Biochemist: The target is serine/threonine-protein kinase BRI1-like protein 2 from Triticinae, possibly just one domain of it: MAGIDLSGNSLSQEIPGGLTTLLGLRYLNLSGNHLSGCIPEDIGNLVLLESLDLSQNQLSGEIPPSFAALKAMSALNLSTNDLSGRIPTGSQLQTLVDPSIYSNNPGLCGFPLKDCVNSSDTDAK

The starting antibody Fv is: VH: DVQLQESGPGLVKPSQSLSLTCSVTGYSIIYGQEWNWIRQFPGNKLEWMGYITGKENINYNPSLKNRVSITRDTSKNQFFLKLNSVTAEDTARYYCTRRRQSYFYWGQGTLVTVSA VL: DIVMTQSQKFMSTSVGDRVSITCKASQNIFKSLAWYQQKPGQSPKLLIYSATKRHTGVPDRFTGSGSGTDFTLTINNMKSEDLADYFCQQSEQRPPTFGAGTKLELK

Computed backbone of the complex, before any changes:
């Protein structure tokens, strides 16, 4: 399956972890729902992912470090959620310089947003 | 390290409200984490009660039938549980927790007994 | 709600044994499962998340396996400090739900 677009619906559960097993996925749009919980940690498995829009939900927690593995990403929108912590760094990810990708997530810091005031991330022990 | 510590009365009379405080250190509750309450009954059964996030998004377990409310005071870095109309069946050890990915980090827990 | 079932409430074991604790979900939860250890008077402590990933500091004698509906926590070379309650938790669907636990006891 190359693309999933479920934007603008009333989806109210969490993003299913099983989504990260769809290794052929290139486009994912779940924007404008009531999704909550964390972005799945293994999202970096979707190495073919070119476009990801999770904006306008209630997602919380940190952006997974595995985002650094998303080498094909050309369009990203995580705006208007409840995400926190340091934005992952990666050669492809840092080419996405528009801060509006991450806007309206008060807890996020790091390029292209303001630097983190405290470099102690909340990674689990 | 992030630490969570529960406090509140250990004894509550039936039909009254149970009120607990979770004091958080090492992380600001204004940031987008799920700050939860989970209780453990005698016999070890566990029940998730609900959470509040940094943007005050709230979800409750429907099993609690609107008896539960979760609020916070960001100036004290605390969040709160209120459970109304308690009965002896609400006797449990109450934990506040921080969700990470698919799992919880747990506070120490506080025993609340509901008895006449 | 997703029901998490641990069919063995008690398991008798000896130091040095290999112990397998099972957990079954009432519907597919993929790998959205955590295992906790709880000793008397203590809060639960995370052992395994995402079905198979060991939490930092957890000894490698603890391993998690399974996906879908059937999950196993295995303790290789059982030690006396491993005597505790063990329970699983799903995070695929709100509300998150828990198994009733399996208590390890000495023979």
């Amino acid at each position: 399956m190359a693309g999933i677009d479920l934007s603008g619906n009333s989806l109210s559960q969490e993003i299913p972890g099983g989504l990260t097993t769809l290794l052929g996925l290139r486009y994912l749009n779940l924007s404008g729902n009531h999704l909550s919980g964390c972005i799945p940690e293994d999202i970096g498995n979707l190495v073919l992912l070119e476009s990801l829009d999770l904006s306008q939900n209630q997602l919380s927690g940190e952006i997974p470090p595995s985002f650094a593995a998303l080498k094909a990403m050309s369009a990203l929108n995580l705006s208007t959620n409840d995400l926190s912590g340091r934005i992952p760094t990666g050669s492809q990810l840092q080419t996405l310089v528009d801060p509006s990708i991450y806007s309206n997530n008060p807890g996020l810091c790091g390029f292209p947003l303001k630097d983190c005031v405290n470099s102690s991330d909340t990674d689990a022990k | 390290d992030v630490q969570l510590q529960e406090s509140g009365p250990g004894l509550v009379k039936p039909s009254q409200s149970l009120s607990l405080t979770c004091s958080v250190t090492g992380y600001s509750i204004i940031y987008g984490q799920e700050w939860n309450w989970i209780r453990q009954f005698p016999g070890n059964k566990l029940e998730w009660m609900g959470y509040i996030t940094g943007k005050e998004n709230i979800n409750y377990n429907p099993s609690l039938k609107n008896r539960v409310s979760i609020t916070r005071d960001t100036s004290k870095n605390q969040f709160f549980l209120k459970l109304n109309s308690v009965t002896a069946e609400d006797t449990a050890r109450y934990y506040c927790t921080r969700r990470r990915q698919s799992y919880f980090y747990w506070g120490q827990g506080t025993l609340v007994t509901v008895s006449a | 709600d997703i029901v998490m079932t641990q069919s063995q409430k008690f398991m008798s074991t000896s130091v040095g044994d290999r112990v397998s604790i099972t957990c079954k979900a009432s519907q597919n939860i993929f790998k959205s499962l955590a295992w906790y250890q709880q000793k008397p008077g203590q809060s639960p402590k995370l052992l395994i998340y995402s079905a198979t990933k060991r939490h930092t500091g957890v000894p490698d004698r603890f391993t998690g396996s399974g996906s879908g509906t059937d999950f196993t926590l295995t303790i290789n070379n059982m030690k006396s400090e491993d005597l505790a309650d063990y329970f699983c938790q799903q995070s695929e669907q709100r509300p998150p739900t828990f198994g009733a636990g399996t208590k390890l006891e000495l023979k």

Structural biologist: Every structure and effect discussed here comes from a computed prediction of the interface, not from a measurement.

Biochemist: Numbering sequentially along each chain, the first swap is heavy Q101→E in CDR-H3. What does it do?

Structural biologist: The glutamine rests against target E41, and replacing it is predicted to be damaging. The glutamate sits near target E41 and E62, so like charges probably repel. Heavy G32 also loses its backbone hydrogen bond to target S84. The starting design remains the incumbent.

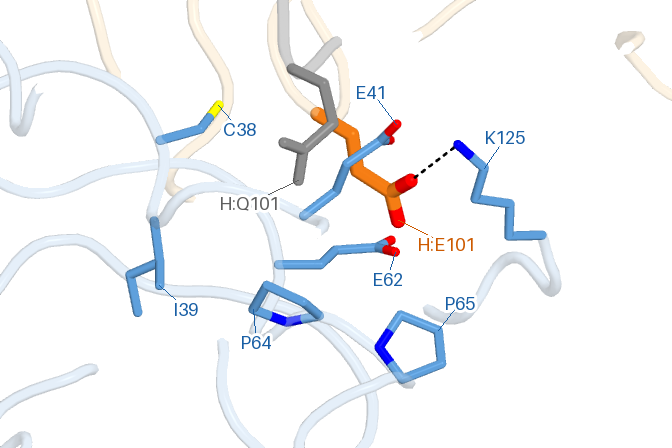
Heavy Q101→E near target E41 and E62, with the old side chain gray, the new one orange and target residues blue. The close-ups each come from a single predicted structure, whose polar contacts are dashed; only those that persist from model to model count as bonds in the text.

Biochemist: What about light Q93→F, in CDR-L3?

Structural biologist: That glutamine only grazes target Q13, and predicted binding is essentially unchanged. The phenylalanine finds no lasting partner. Light E92 gains a hydrogen bond to the backbone of target G18, while light R94 loses one to that of target S12. Position 93 seems to contribute little, and the incumbent stays.

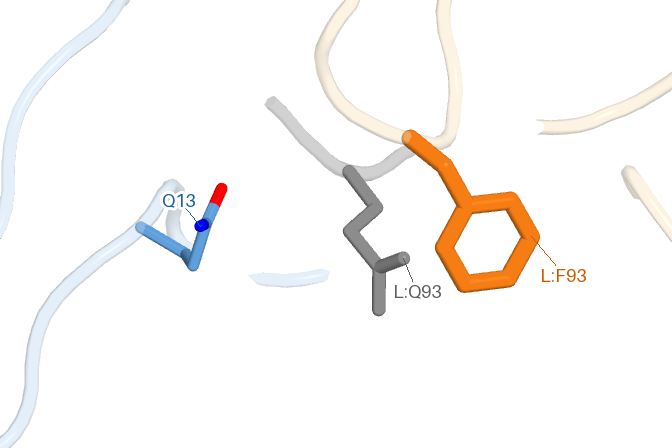
Light Q93→F beside target Q13.

Biochemist: Next come heavy Q33→G in CDR-H1 and heavy K55→R in CDR-H2, together.

Structural biologist: Q33 hydrogen-bonds to target S84. K55 lies against target N81, D82 and P106, with hydrogen bonds to N81, D82 and N104. The pair is predicted to bind more weakly and is dropped.

The arginine keeps the bonds involving backbone atoms but loses the packing with N81 and P106 and the bond to the N104 side chain. The glycine hardly reaches S84, and heavy Y27 and G32 lose their hydrogen bonds too. Either a poorer arginine fit or a loosened CDR-H1 could be responsible.

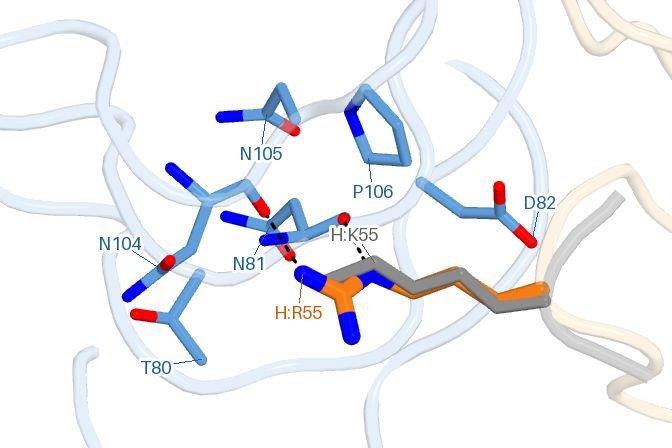
Heavy K55→R among target N81, D82, N104 and P106.

Biochemist: Staying in CDR-H2, how does heavy G54→Y fare?

Structural biologist: The glycine's backbone hydrogen-bonds to target D82, and the swap brings a large predicted loss. The tyrosine reaches target P106, but the D82 bond disappears, and neighboring heavy K55 loses its packing with N81 and a bond to N104. A bulky ring probably keeps this loop from settling against the target. The incumbent keeps its glycine.

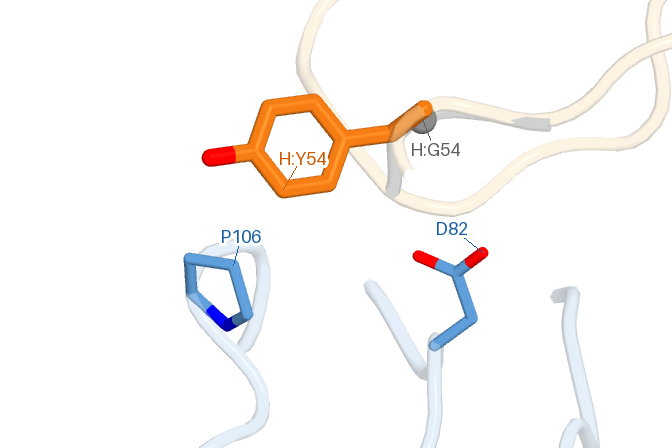
Heavy G54→Y with target D82 and P106.

Biochemist: And heavy G32→K, in CDR-H1?

Structural biologist: G32 uses its backbone to hydrogen-bond with the backbone of target G61 and with target S84. With lysine there, predicted binding is sharply reduced, so the swap is discarded. The complex is too uncertain for me to describe new contacts. My inference is that such a close backbone approach leaves no space for a long side chain.

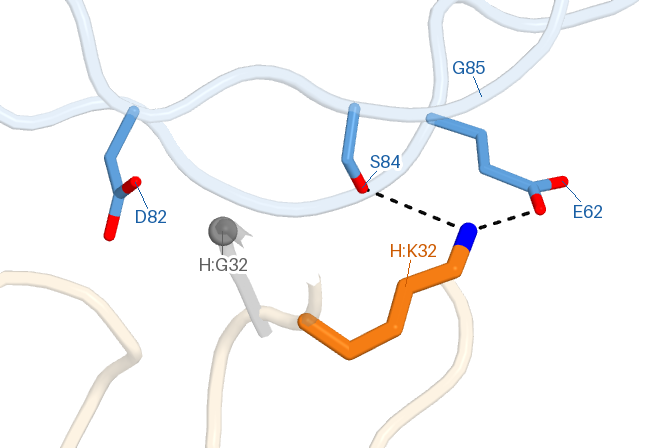
Heavy G32→K near target E62, D82, S84 and G85.

Biochemist: This round combines heavy Y31→V in CDR-H1 with light Y49→M in the framework.

Structural biologist: Heavy Y31 lies against target P106 and G107, and light Y49 against target E41. The combination gives a predicted loss, leaving the incumbent in place. The valine touches target S84 instead, the methionine has no stable contact, and heavy Y27 loses its bond to S84. New packing appears elsewhere, including heavy Y103 against target E41 and light F30 against target T21, but apparently does not compensate. I cannot assign the loss to either swap alone.

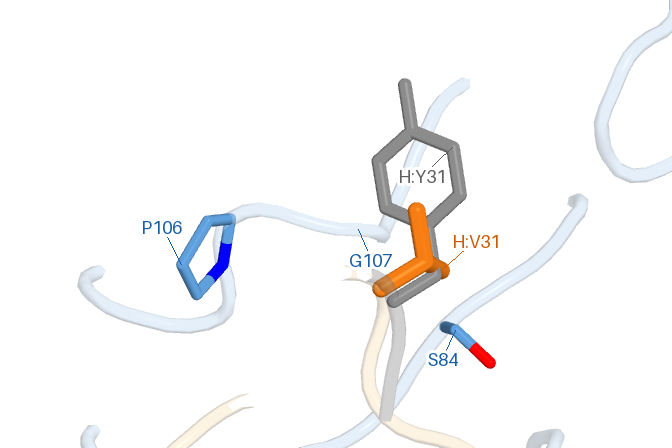
Heavy Y31→V with target S84, P106 and G107.

Biochemist: Suppose it is heavy Y31→L, along with heavy Y105→T in CDR-H3?

Structural biologist: Y31 again starts against target P106 and G107, while Y105 has no persistent contact with the target. These swaps are predicted to be tolerated, with no real gain, so neither is kept. Leucine retains the G107 contact, and threonine stays clear of the target. In this setting, position 31 seems able to manage without an aromatic ring.

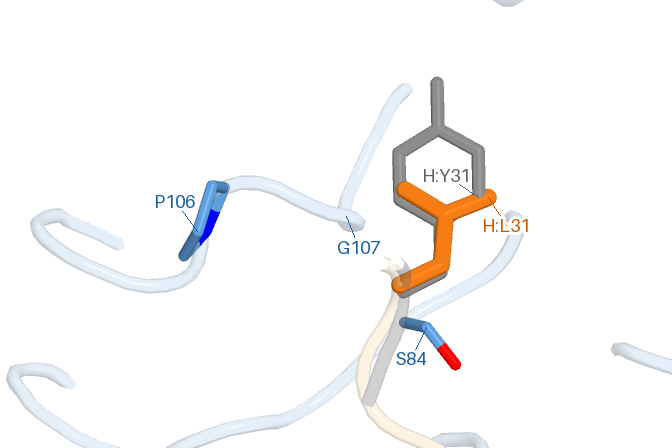
Heavy Y31→L with target S84, P106 and G107.

Biochemist: What happens with heavy Y27→L in CDR-H1 plus light F30→W in CDR-L1?

Structural biologist: Heavy Y27 hydrogen-bonds to target S84, and light F30 leans on target G18. The result is a predicted gain, and this design becomes the incumbent.

The tryptophan spreads over target G17, G18 and T21, a helical stretch where glycines leave room for a broad ring. The leucine gives up the S84 bond and just brushes target T122 and D123. Meanwhile heavy Y31 leaves P106 and G107, settles against target S84, and hydrogen-bonds to target E62 and the G85 backbone. The larger ring, the repositioned tyrosine or both could explain the gain.

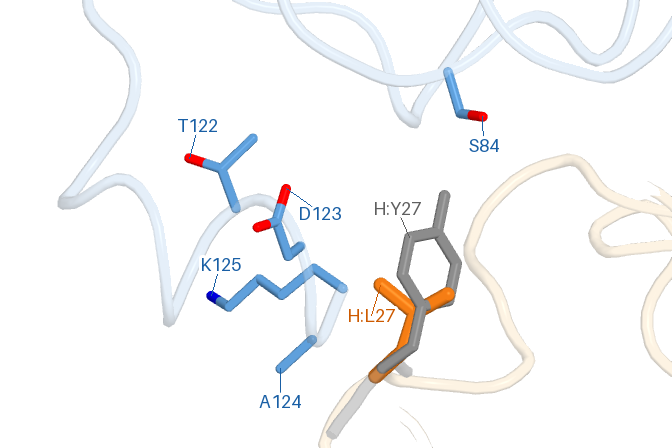
Heavy Y27→L near target S84, T122 and D123.

Biochemist: On that new incumbent, what do heavy Y31→K and heavy G54→R do?

Structural biologist: Y31 now has those bonds to target E62 and G85 and nestles against S84, G85 and T122. G54 still bonds to target D82. This pair is predicted to be severely damaging and is set aside. No reliable binding arrangement emerges, although positive charges might look attractive near E62 and D82. Crowding at position 54 would fit the earlier tyrosine result, but losing the Y31 ring may matter as well.

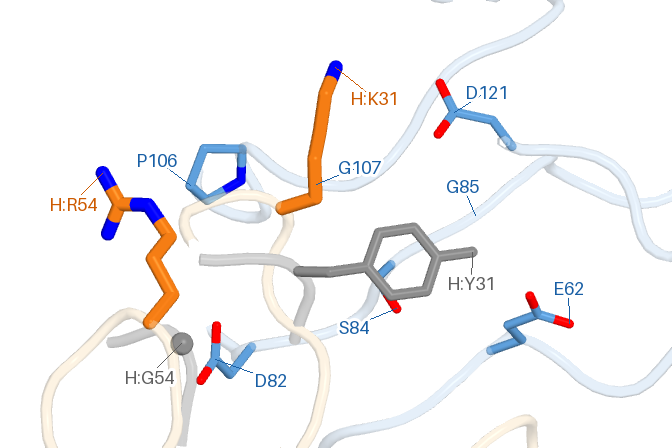
Heavy Y31→K and G54→R near target E62, D82, S84 and G85.

Biochemist: How about light S32→K, in CDR-L1?

Structural biologist: The serine makes no consistent contact with the target. With lysine, the design is predicted to bind more tightly and takes over as incumbent. The longer side chain hydrogen-bonds to the backbone of target I15, which probably helps by reaching a carbonyl that serine could not. The gain comes even though heavy Q101 loses bonds to the backbone of target I39 and E41, and light K53 loses its salt bridge with target D42.

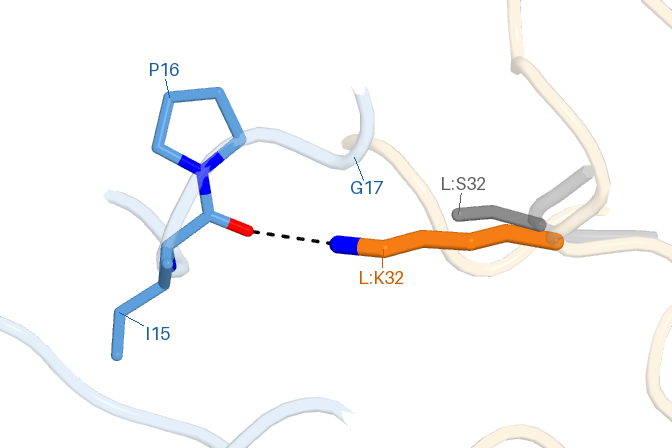
Light S32→K beside target I15, P16 and G17.

Biochemist: Now take heavy G32→F together with heavy Y105→M.

Structural biologist: G32 still holds target G61 and S84 through its backbone, and Y105 remains without a regular partner. There is a large predicted loss, and both swaps are dropped. Phenylalanine forfeits those bonds and only skims S84, methionine engages nothing steadily, and heavy R100 loses a salt bridge with target D123. I suspect position 32, since lysine alone was very costly there, though this round does not separate the swaps.

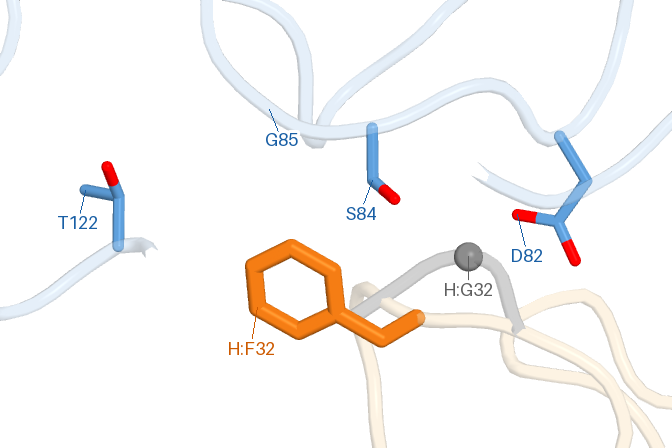
Heavy G32→F near target D82, S84, G85 and T122.

Biochemist: And heavy Q33→V on its own?

Structural biologist: In the incumbent, Q33 has only faint contact with target S60, G61, E62 and S84. The swap is predicted to be advantageous and is carried forward. Valine itself scarcely touches S60 and G61, so its own contacts do not explain the result. Nearby, heavy L27 now rests against target D123, while heavy Y31 gains packing with target T122 and a bond to the D123 backbone. A compact, branched side chain may steady CDR-H1 in a way that neither glutamine nor glycine does.

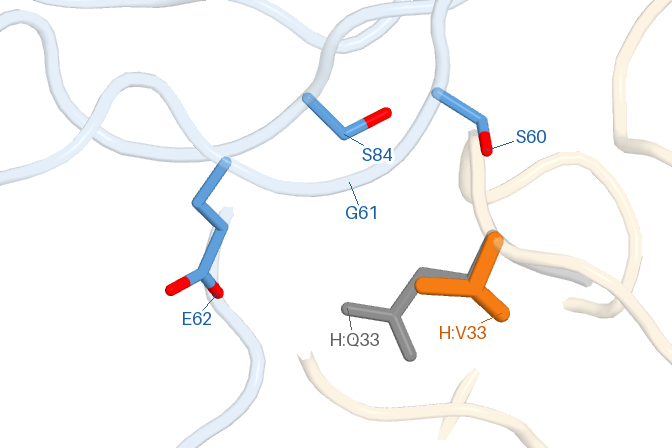
Heavy Q33→V near target S60, G61, E62 and S84.

Biochemist: What follows from heavy N57→G in CDR-H2 with light Y49→N?

Structural biologist: Heavy N57 sits against target Q58, and light Y49 by now has only a glancing contact with target E41. Predicted binding stays about level, so the incumbent is retained. Glycine loses the Q58 contact, and asparagine remains at the fringe of E41. Both positions look peripheral, unless the effects cancel.

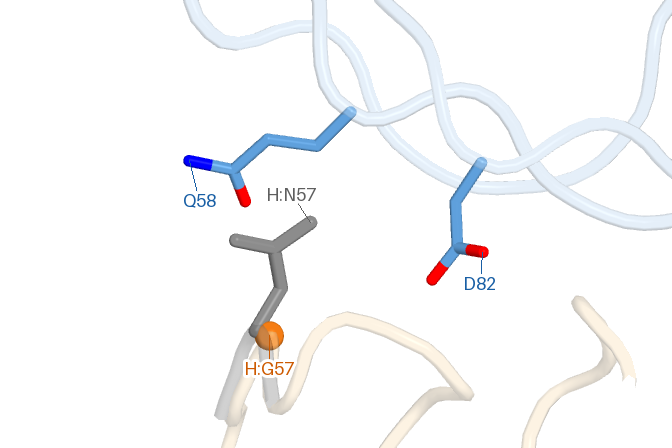
Heavy N57→G with target Q58 and D82.

Biochemist: Then there is heavy Y51→N, also in CDR-H2.

Structural biologist: The tyrosine makes only slight contact with target S36, yet predicted binding is reduced and the swap is not kept. Asparagine has no sustained target contact, and heavy L27 and Y31 lose their recently gained contacts with target T122 and D123. The ring may support the surrounding antibody loops, acting on the interface indirectly.

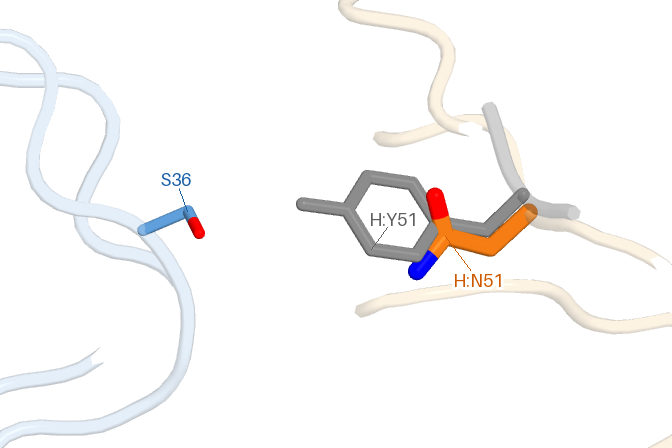
Heavy Y51→N beside target S36.

Biochemist: Which design comes out best overall?

Structural biologist: The incumbent carrying heavy Y27→L and Q33→V with light F30→W and S32→K. It shows a large predicted gain over the start, and its interface is modelled with confidence: VH: DVQLQESGPGLVKPSQSLSLTCSVTGLSIIYGVEWNWIRQFPGNKLEWMGYITGKENINYNPSLKNRVSITRDTSKNQFFLKLNSVTAEDTARYYCTRRRQSYFYWGQGTLVTVSA VL: DIVMTQSQKFMSTSVGDRVSITCKASQNIWKKLAWYQQKPGQSPKLLIYSATKRHTGVPDRFTGSGSGTDFTLTINNMKSEDLADYFCQQSEQRPPTFGAGTKLELK

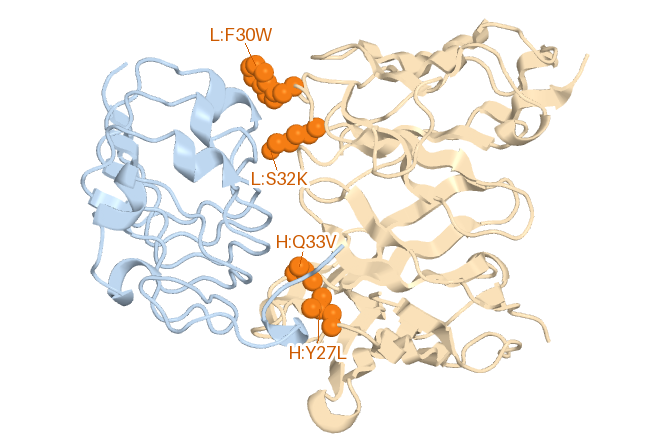
The final complex, with the target pale blue, the binder pale orange and side chains that differ from the start as orange spheres.

Biochemist: So what does this target want from a binder?

Structural biologist: The predictions favor glycine at heavy 32 and 54, letting the backbone approach target G61, S84 and D82. Around them, they favor tyrosine at heavy 31, compact hydrophobic residues at heavy 27 and 33, lysine at heavy 55 and a supporting tyrosine at heavy 51. On the light chain, they favor a broad ring at 30 over the target's G17 to T21 helix, and lysine at 32 reaching the I15 backbone. The support for heavy 27, 31 and 55 and light 30 comes from paired swaps.

The modelled interface also meets the target's acidic residues with positive charges, although those positions were never varied: heavy R98 with D123, heavy R99 with E14, heavy R100 with E62 and D123, and light K53 with E41. The predictions argue against a negative charge at heavy 101, against shrinking heavy 51 to asparagine, and most strongly against large side chains at heavy 32 or 54.